# Nanobody replacements against a DUF7674 domain-containing protein

The target is a DUF7674 domain-containing protein.

Target sequence: MLPDAKIPLLIAQQIPALSPGMEQTGPVTQTIRTFTAYTKQLINKGQLQEVKKCFSMAGVLYRNGSTLLKNAIEDVFLYSISPFLEAQQYIKESLPQSLKHLRNQHLKNTLC

Starting nanobody, numbered sequentially along the chain: EVQLVESGGGLVQAGGSLRLSCVASGIGANLDLMAWYRQPPGNERDWVATIAGSTTFYADSVKGRFTVSRDNAKNTLYLQMNSLEPEDTATYYCWDLWQGIWGQGTLVTVSS

Structure prediction before any mutation:
């Protein structure tokens, strides 16, 4: 399990454009909010290669993170990204399989 | 298509040292975001260390005793284990966080 305190440094190392937003402040959920906002900006700009990297990073964080980090990926990242996936099928194809599975479970739960 | 092969495990006395190797092969193999995990007999896999670019993170239980390093020319990840204790007995795995793949593991047994 990756330690929550190191998540901002890990993200900044792998996605340097996020370095200014990854100064160590607050809980890991705030880190994920910043990461999510950046990902949405990339989607809006149509920068698909960078979007794919962000989706892959979300998969890494979900597979290797604490329960708190996994919940943040689920409740913040996937929740915020889902409208873009519904509108743009080619972005949906860029999700890692673990996140595709999790999103499918959310869709089943919300169709009640 | 990326494959990971661990080696260097064996029987060692408490207080001794071992160096584990993880050789990455296949098209697209790289060592940019890698981890070491261990699975003690009859237990779950535990995170040991992560290397992300030039930055390393360690579990508290191994900090100061274990060192992760990388030789990109040989596509090899190393785990230097010093001051080994019987509780370090486990099968050690390397993990490619980007690809989501494991090696087959190498057994380390630390006798008292």
């Amino acid at each position: 399990m990756l330690p929550d305190a190191k998540i901002p440094l890990l993200i900044a190392q792998q996605i340097p454009a996020l370095s200014p937003g990854m100064e160590q402040t607050g809980p890991v959920t705030q880190t994920i909010r910043t990461f999510t906002a950046y990902t949405k900006q990339l989607i809006n700009k149509g920068q698909l290669q960078e979007v794919k990297k962000c989706f892959s990073m979300a998969g890494v964080l979900y597979r290797n993170g604490s329960t708190l980090l996994k919940n943040a990926i689920e409740d913040v990242f996937l929740y915020s990204i889902s409208p873009f996936l519904e509108a743009q099928q080619y972005i949906k194809e860029s999700l890692p399989q673990s996140l595709k599975h999790l999103r499918n479970q959310h869709l089943k739960n919300t169709l009640c | 298509e990326v494959q990971l092969v661990e080696s260097g495990g064996g029987l060692v006395q408490a207080g001794g040292s071992l160096r584990l190797s993880c050789v990455a092969s296949g098209i697209g193999a790289n060592l940019d975001l890698m981890a070491w995990y261990r699975q003690p007999p009859g237990n779950e896999r535990d995170w040991v260390a992560t290397i992300a670019g030039s930055t390393t993170f360690y579990a508290d239980s191994v900090k100061g005793r274990f060192t992760v390093s990388r030789d990109n020319a040989k596509n090899t990840l190393y785990l230097q284990m010093n001051s080994l204790e019987p509780e370090d007995t486990a099968t050690y795995y390397c993990w490619d966080l980007w690809q989501g793949i494991w090696g087959q593991g190498t057994l380390v047994t630390v006798s008292s």

All structures and binding effects described here are inferred by computation, and none has been observed experimentally.

## The binder's three CDR loops

The first variant combines Phe57Tyr in CDR2 with Leu97Asp in CDR3. The starting design, which is the current lead, has no reliable modelled placement on the target, so its residues have no known partners. The pair is likely to be detrimental to binding. The variant is also poorly placed, leaving no contacts to explain the result.

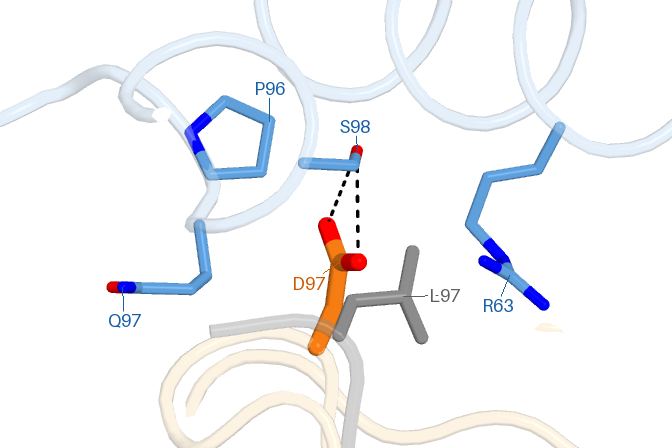
Leu97Asp near target Arg63 and Pro96, with the old binder laid onto the new pose (old side chain gray, new one orange, target residues blue). These views use one predicted model apiece and draw its polar contacts as dashes; a bond that most other predictions lack is treated as absent in the text.

Next, Phe57Tyr is paired with Thr55Ile, another CDR2 position without known partners. The model indicates essentially unaltered binding, and the lead stays. This variant does settle into a pose: Ile55 lies against target Leu9 and Gln13, while Tyr57 meets target Lys6 and Leu9 and hydrogen-bonds to the target's Leu10 backbone. These contacts bring no evident gain.

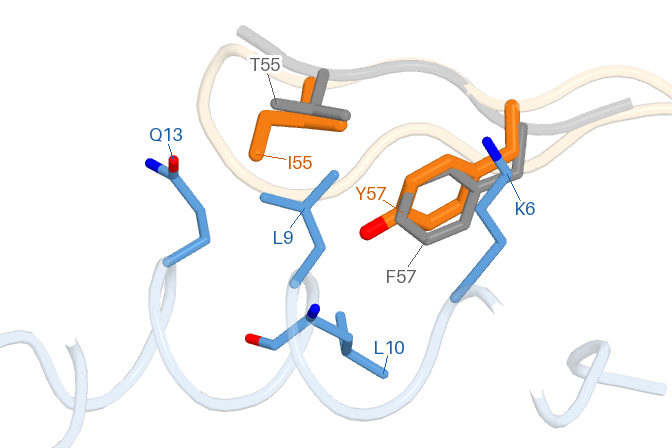
Thr55Ile and Phe57Tyr beside target Lys6, Leu9, Leu10 and Gln13.

Leu33Ala in CDR1 and Leu97Gln replace two leucines whose contacts are undefined. Predicted association is disfavored relative to the current lead. No dependable pose emerges, although both replacements remove nonpolar surface that the interface may need.

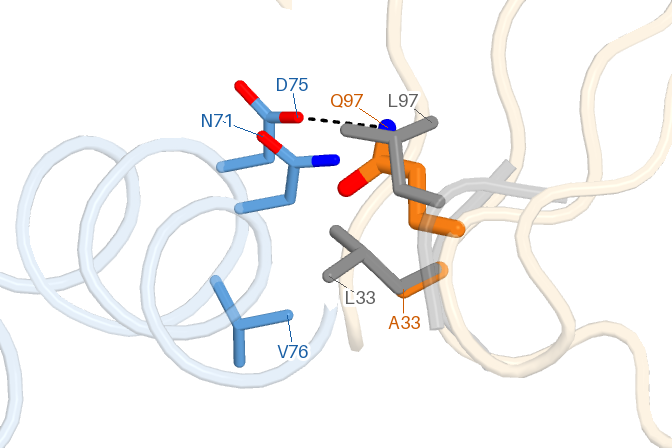
Leu33Ala and Leu97Gln near target Asn71, Asp75 and Val76, with the old binder laid onto the new pose.

Thr50Leu in CDR2 and Leu97Phe enlarge two side chains, again without known partners. Computed binding deteriorates, and the placement stays uncertain. Added hydrophobic bulk is apparently not enough in itself.

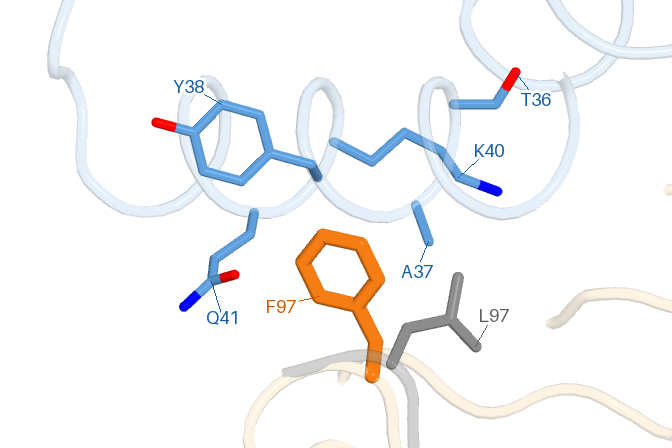
Leu97Phe near target Thr36, Tyr38 and Lys40, with the old binder laid onto the new pose.

Phe57Ile and Trp98Leu, the latter in CDR3, exchange two aromatic residues of unknown role for aliphatic ones. Predicted affinity goes down. Without a trustworthy pose, the loss cannot be traced to either ring.

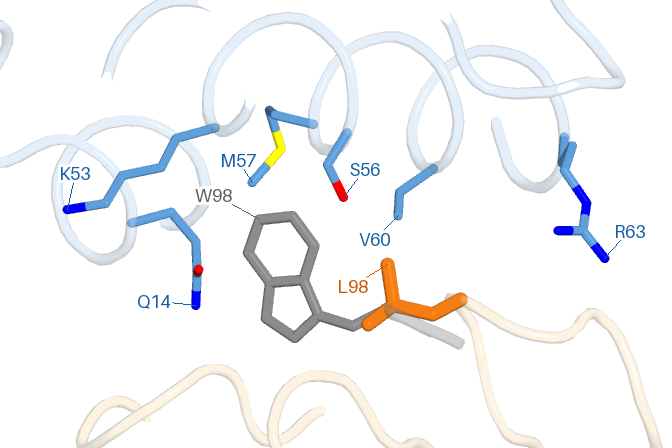
Trp98Leu beside target Gln14, Ser56, Met57 and Val60.

Phe57Val and Trp98Gly cut the same two side chains back further. This combination is likely to weaken binding relative to the current lead. Its orientation is unresolved, but the result is consistent with a need for at least one of the rings.

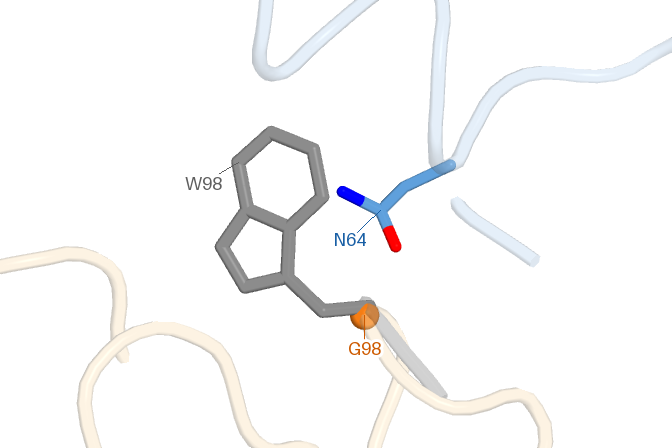
Trp98Gly near target Asn64, with the old binder laid onto the new pose.

Leu33Gln and Ser54Tyr make a CDR1 residue polar and a CDR2 residue bulky, neither having established contacts. The model reports impaired binding and offers no firm pose to explain it. The starting design remains the lead.

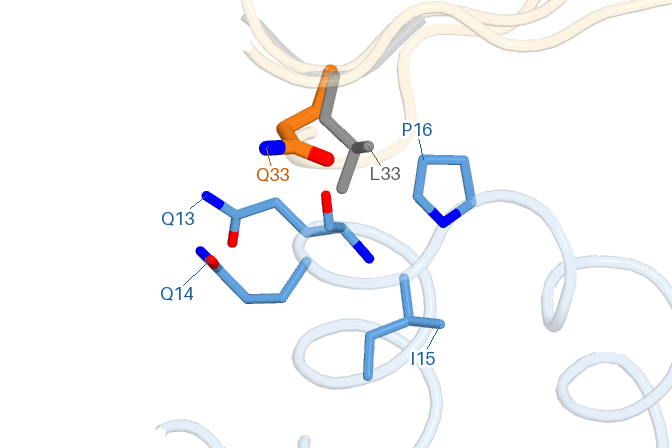
Leu33Gln near target Gln13, Gln14, Ile15 and Pro16, with the old binder laid onto the new pose.

## The CDR2 tip

Ser54Thr and Thr55Leu alter neighboring residues, both without defined partners. Predicted association is favored over the current lead, and this variant takes its place. In the resulting pose, Leu55 rests on target Leu9 and Gln13, while Thr54 only grazes target Gln13. Leucine plausibly suits this nonpolar patch of helix. Ile55 reached the same patch without a gain, however, and the accompanying replacements differ, so credit belongs to the pair.

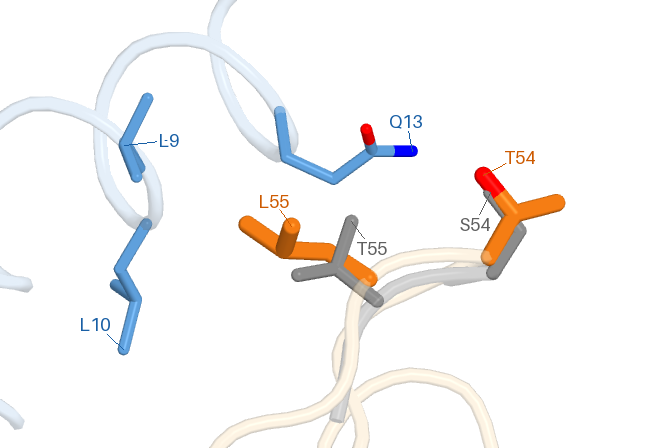
Ser54Thr and Thr55Leu beside target Leu9, Leu10 and Gln13.

## CDR3 and the target's Lys53–Asn64 helix

Trp98Tyr and Gly100Ser come next. In the current lead, Trp98 hydrogen-bonds to target Gln14 and lies against target Gln14, Lys53, Ser56, Met57 and Val60, while Gly100 just brushes target Arg63. Modelled binding improves, and both replacements are carried forward.

Tyr98 keeps the tryptophan's contacts except target Lys53 and adds a backbone hydrogen bond to target Arg63, which Ser100 also hydrogen-bonds. Binder Phe57 shifts from target Leu10 to Leu2 and Pro3. The gain may come from engaging the arginine while retaining a ring that both packs and hydrogen-bonds.

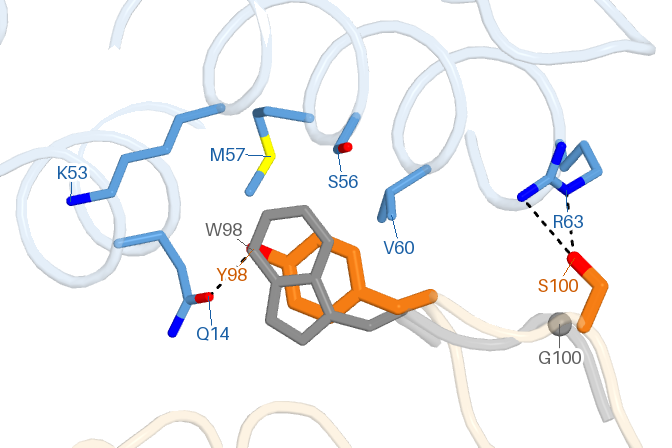
Trp98Tyr and Gly100Ser beside target Gln14, Ser56, Met57, Val60 and Arg63.

Tyr98Val and Ser100Trp replace that ring and the hydroxyl bonded to target Arg63. Predicted affinity falls sharply, and the pose becomes unreliable. Valine probably cannot span the surface that tyrosine covers, and tryptophan may crowd the arginine.

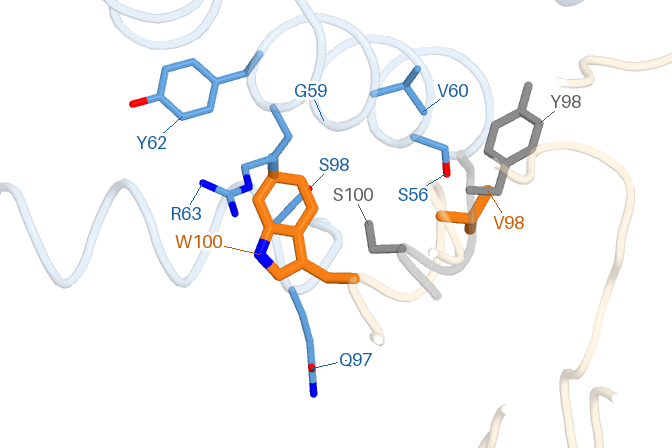
Tyr98Val and Ser100Trp near target Ser56, Val60, Tyr62 and Arg63.

## CDR2, CDR3 and their neighboring target surfaces

Thr50Ile changes a residue that lightly touches target Leu2, and Leu55Phe changes the one resting on target Leu9 and Gln13. Together they are likely to be strongly detrimental to binding.

Ile50 packs against target Leu2, but Phe55 makes only glancing contact with the leucine's former partners. Binder Phe57 moves from target Leu2 and Pro3 back to Leu10, and framework Tyr37 loses its hydrogen bond to the target's Met1 backbone. The larger side chains may disturb the fit around the target's N-terminus.

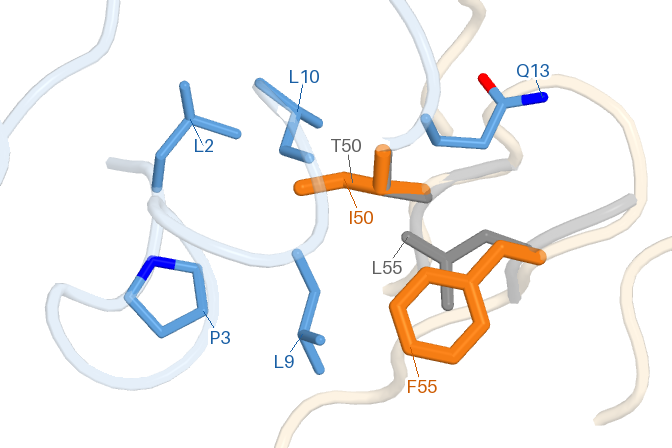
Thr50Ile and Leu55Phe beside target Leu2, Pro3, Leu9, Leu10 and Gln13.

Trp95Arg and Leu97Lys put positive charges into CDR3. Trp95 hydrogen-bonds to target Asn64, and Leu97 contacts target Leu2, Val60 and Asn64. The model indicates severely impaired binding, with no secure pose. Charges are probably ill suited to a partly nonpolar site beside target Arg63.

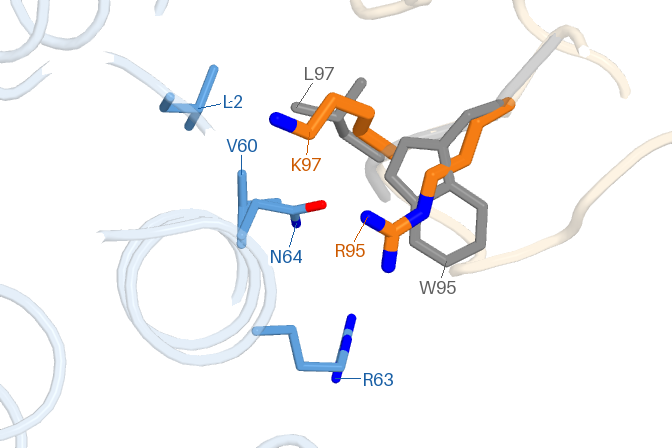
Trp95Arg and Leu97Lys near target Leu2, Val60, Arg63 and Asn64, with the variant laid onto the earlier design's pose.

Gly53Asn adds a side chain where CDR2 skims target Gln13 and Gln14, and Ser100Trp replaces the serine bonded to target Arg63. Predicted association is strongly disfavored, and the placement again becomes uncertain. Both Trp100 variants fare badly, which suggests that bulk is unwelcome there, though neither isolates it.

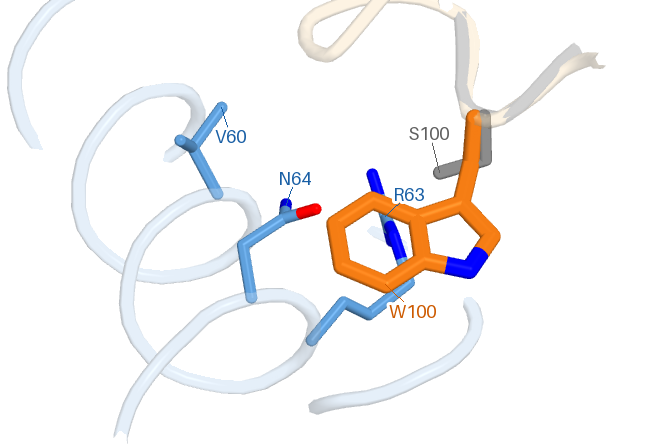
Ser100Trp near target Val60, Arg63 and Asn64, with the variant laid onto the earlier design's pose.

Ala52Met lengthens a CDR2 residue in light contact with target Leu10, Gln13 and Gln14, while Leu55Phe again replaces the leucine on target Leu9 and Gln13. Computed binding deteriorates greatly, and no reliable pose remains. The loop may lie too close to the helix to accommodate this much bulk.

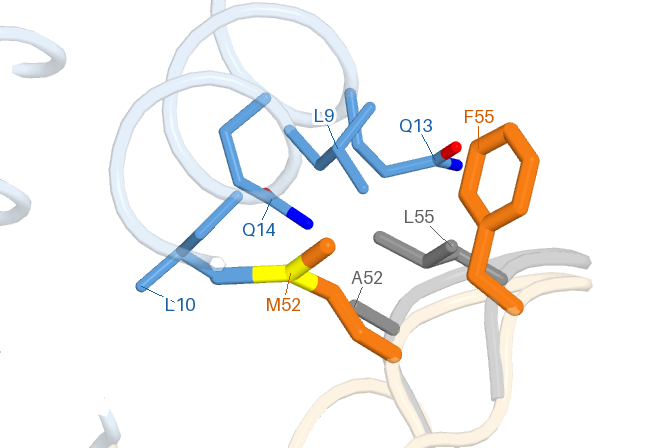
Ala52Met and Leu55Phe near target Leu9, Leu10, Gln13 and Gln14.

## The regions around target Arg63 and Gln14

Gln99Lys changes a CDR3 residue with no persistent target contact, and Ser100Asp changes the hydrogen-bond partner of target Arg63. Predicted affinity goes up, and this variant becomes the current lead.

Asp100 packs against target Arg63 and forms a salt bridge with it, while Lys99 finds no lasting partner. Binder Tyr37 switches its hydrogen bond from target Met1 to Asn64, and framework Trp47 gains contact with target Met1. Binder Trp95 loses its bond to target Asn64, and Leu97 leaves target Leu2. Charge pairing is the likeliest source of the gain, though Lys99 may contribute.

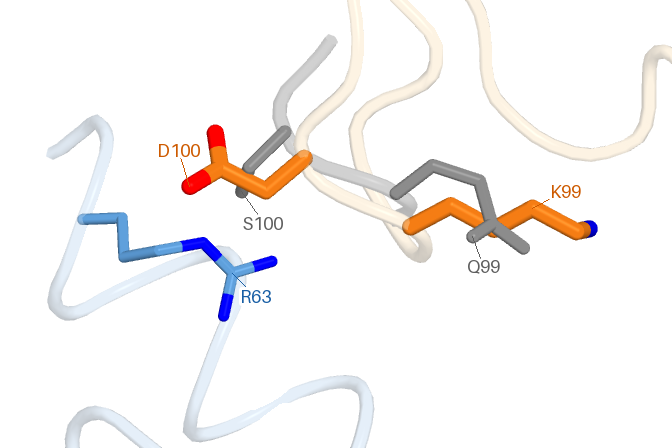
Gln99Lys and Ser100Asp, shown with target Arg63.

Gly53Lys replaces the glycine skimming target Gln13 and Gln14, and Tyr98Leu replaces the ring spanning target Gln14, Ser56, Met57 and Val60. The pair is likely to harm binding greatly.

Lys53 packs against and hydrogen-bonds to target Gln13, and binder Thr54 also bonds to that glutamine. Leu98, however, keeps only target Ser56 and Val60 and loses the hydrogen bonds to target Gln14 and Arg63, while binder Trp47 leaves target Pro3. The new peripheral bonds apparently cannot offset these losses.

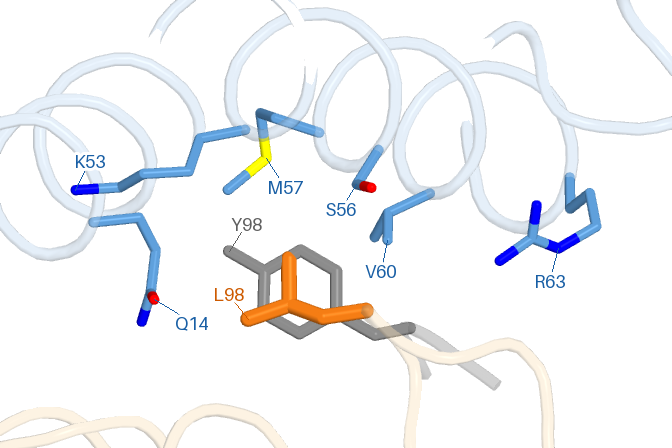
Tyr98Leu beside target Gln14, Ser56, Met57, Val60 and Arg63.

## The whole interface

The best design carries Ser54Thr, Thr55Leu, Trp98Tyr, Gln99Lys and Gly100Asp. It has a confidently modelled interface and is predicted to bind far better than the starting nanobody.

Final sequence: EVQLVESGGGLVQAGGSLRLSCVASGIGANLDLMAWYRQPPGNERDWVATIAGTLTFYADSVKGRFTVSRDNAKNTLYLQMNSLEPEDTATYYCWDLYKDIWGQGTLVTVSS

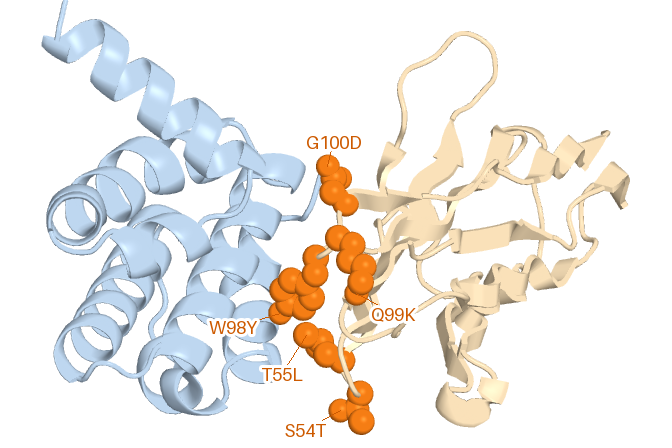
The final complex, with the target pale blue, the binder pale orange and side chains that differ from the start as orange spheres.

The predictions favor a binder that covers two target helices and the N-terminal tail. At binder position 98, they favor an aromatic residue, here tyrosine, that spans target Ser56, Met57 and Val60 and hydrogen-bonds to target Gln14. Position 100 suits a small polar residue, preferably aspartate paired with target Arg63. Leucines at binder positions 33, 55 and 97 cover target Leu9, Leu10 and Val60. Binder Trp47 and Phe57 hold the tail, and Tyr37 bonds to target Asn64.

The predictions discourage larger residues at binder positions 50, 52 and 53, phenylalanine at 55, tryptophan at 100, replacement of Leu33 or Leu97, and loss of the ring at 98. Because every variant carries two replacements, these single-position preferences remain inferences.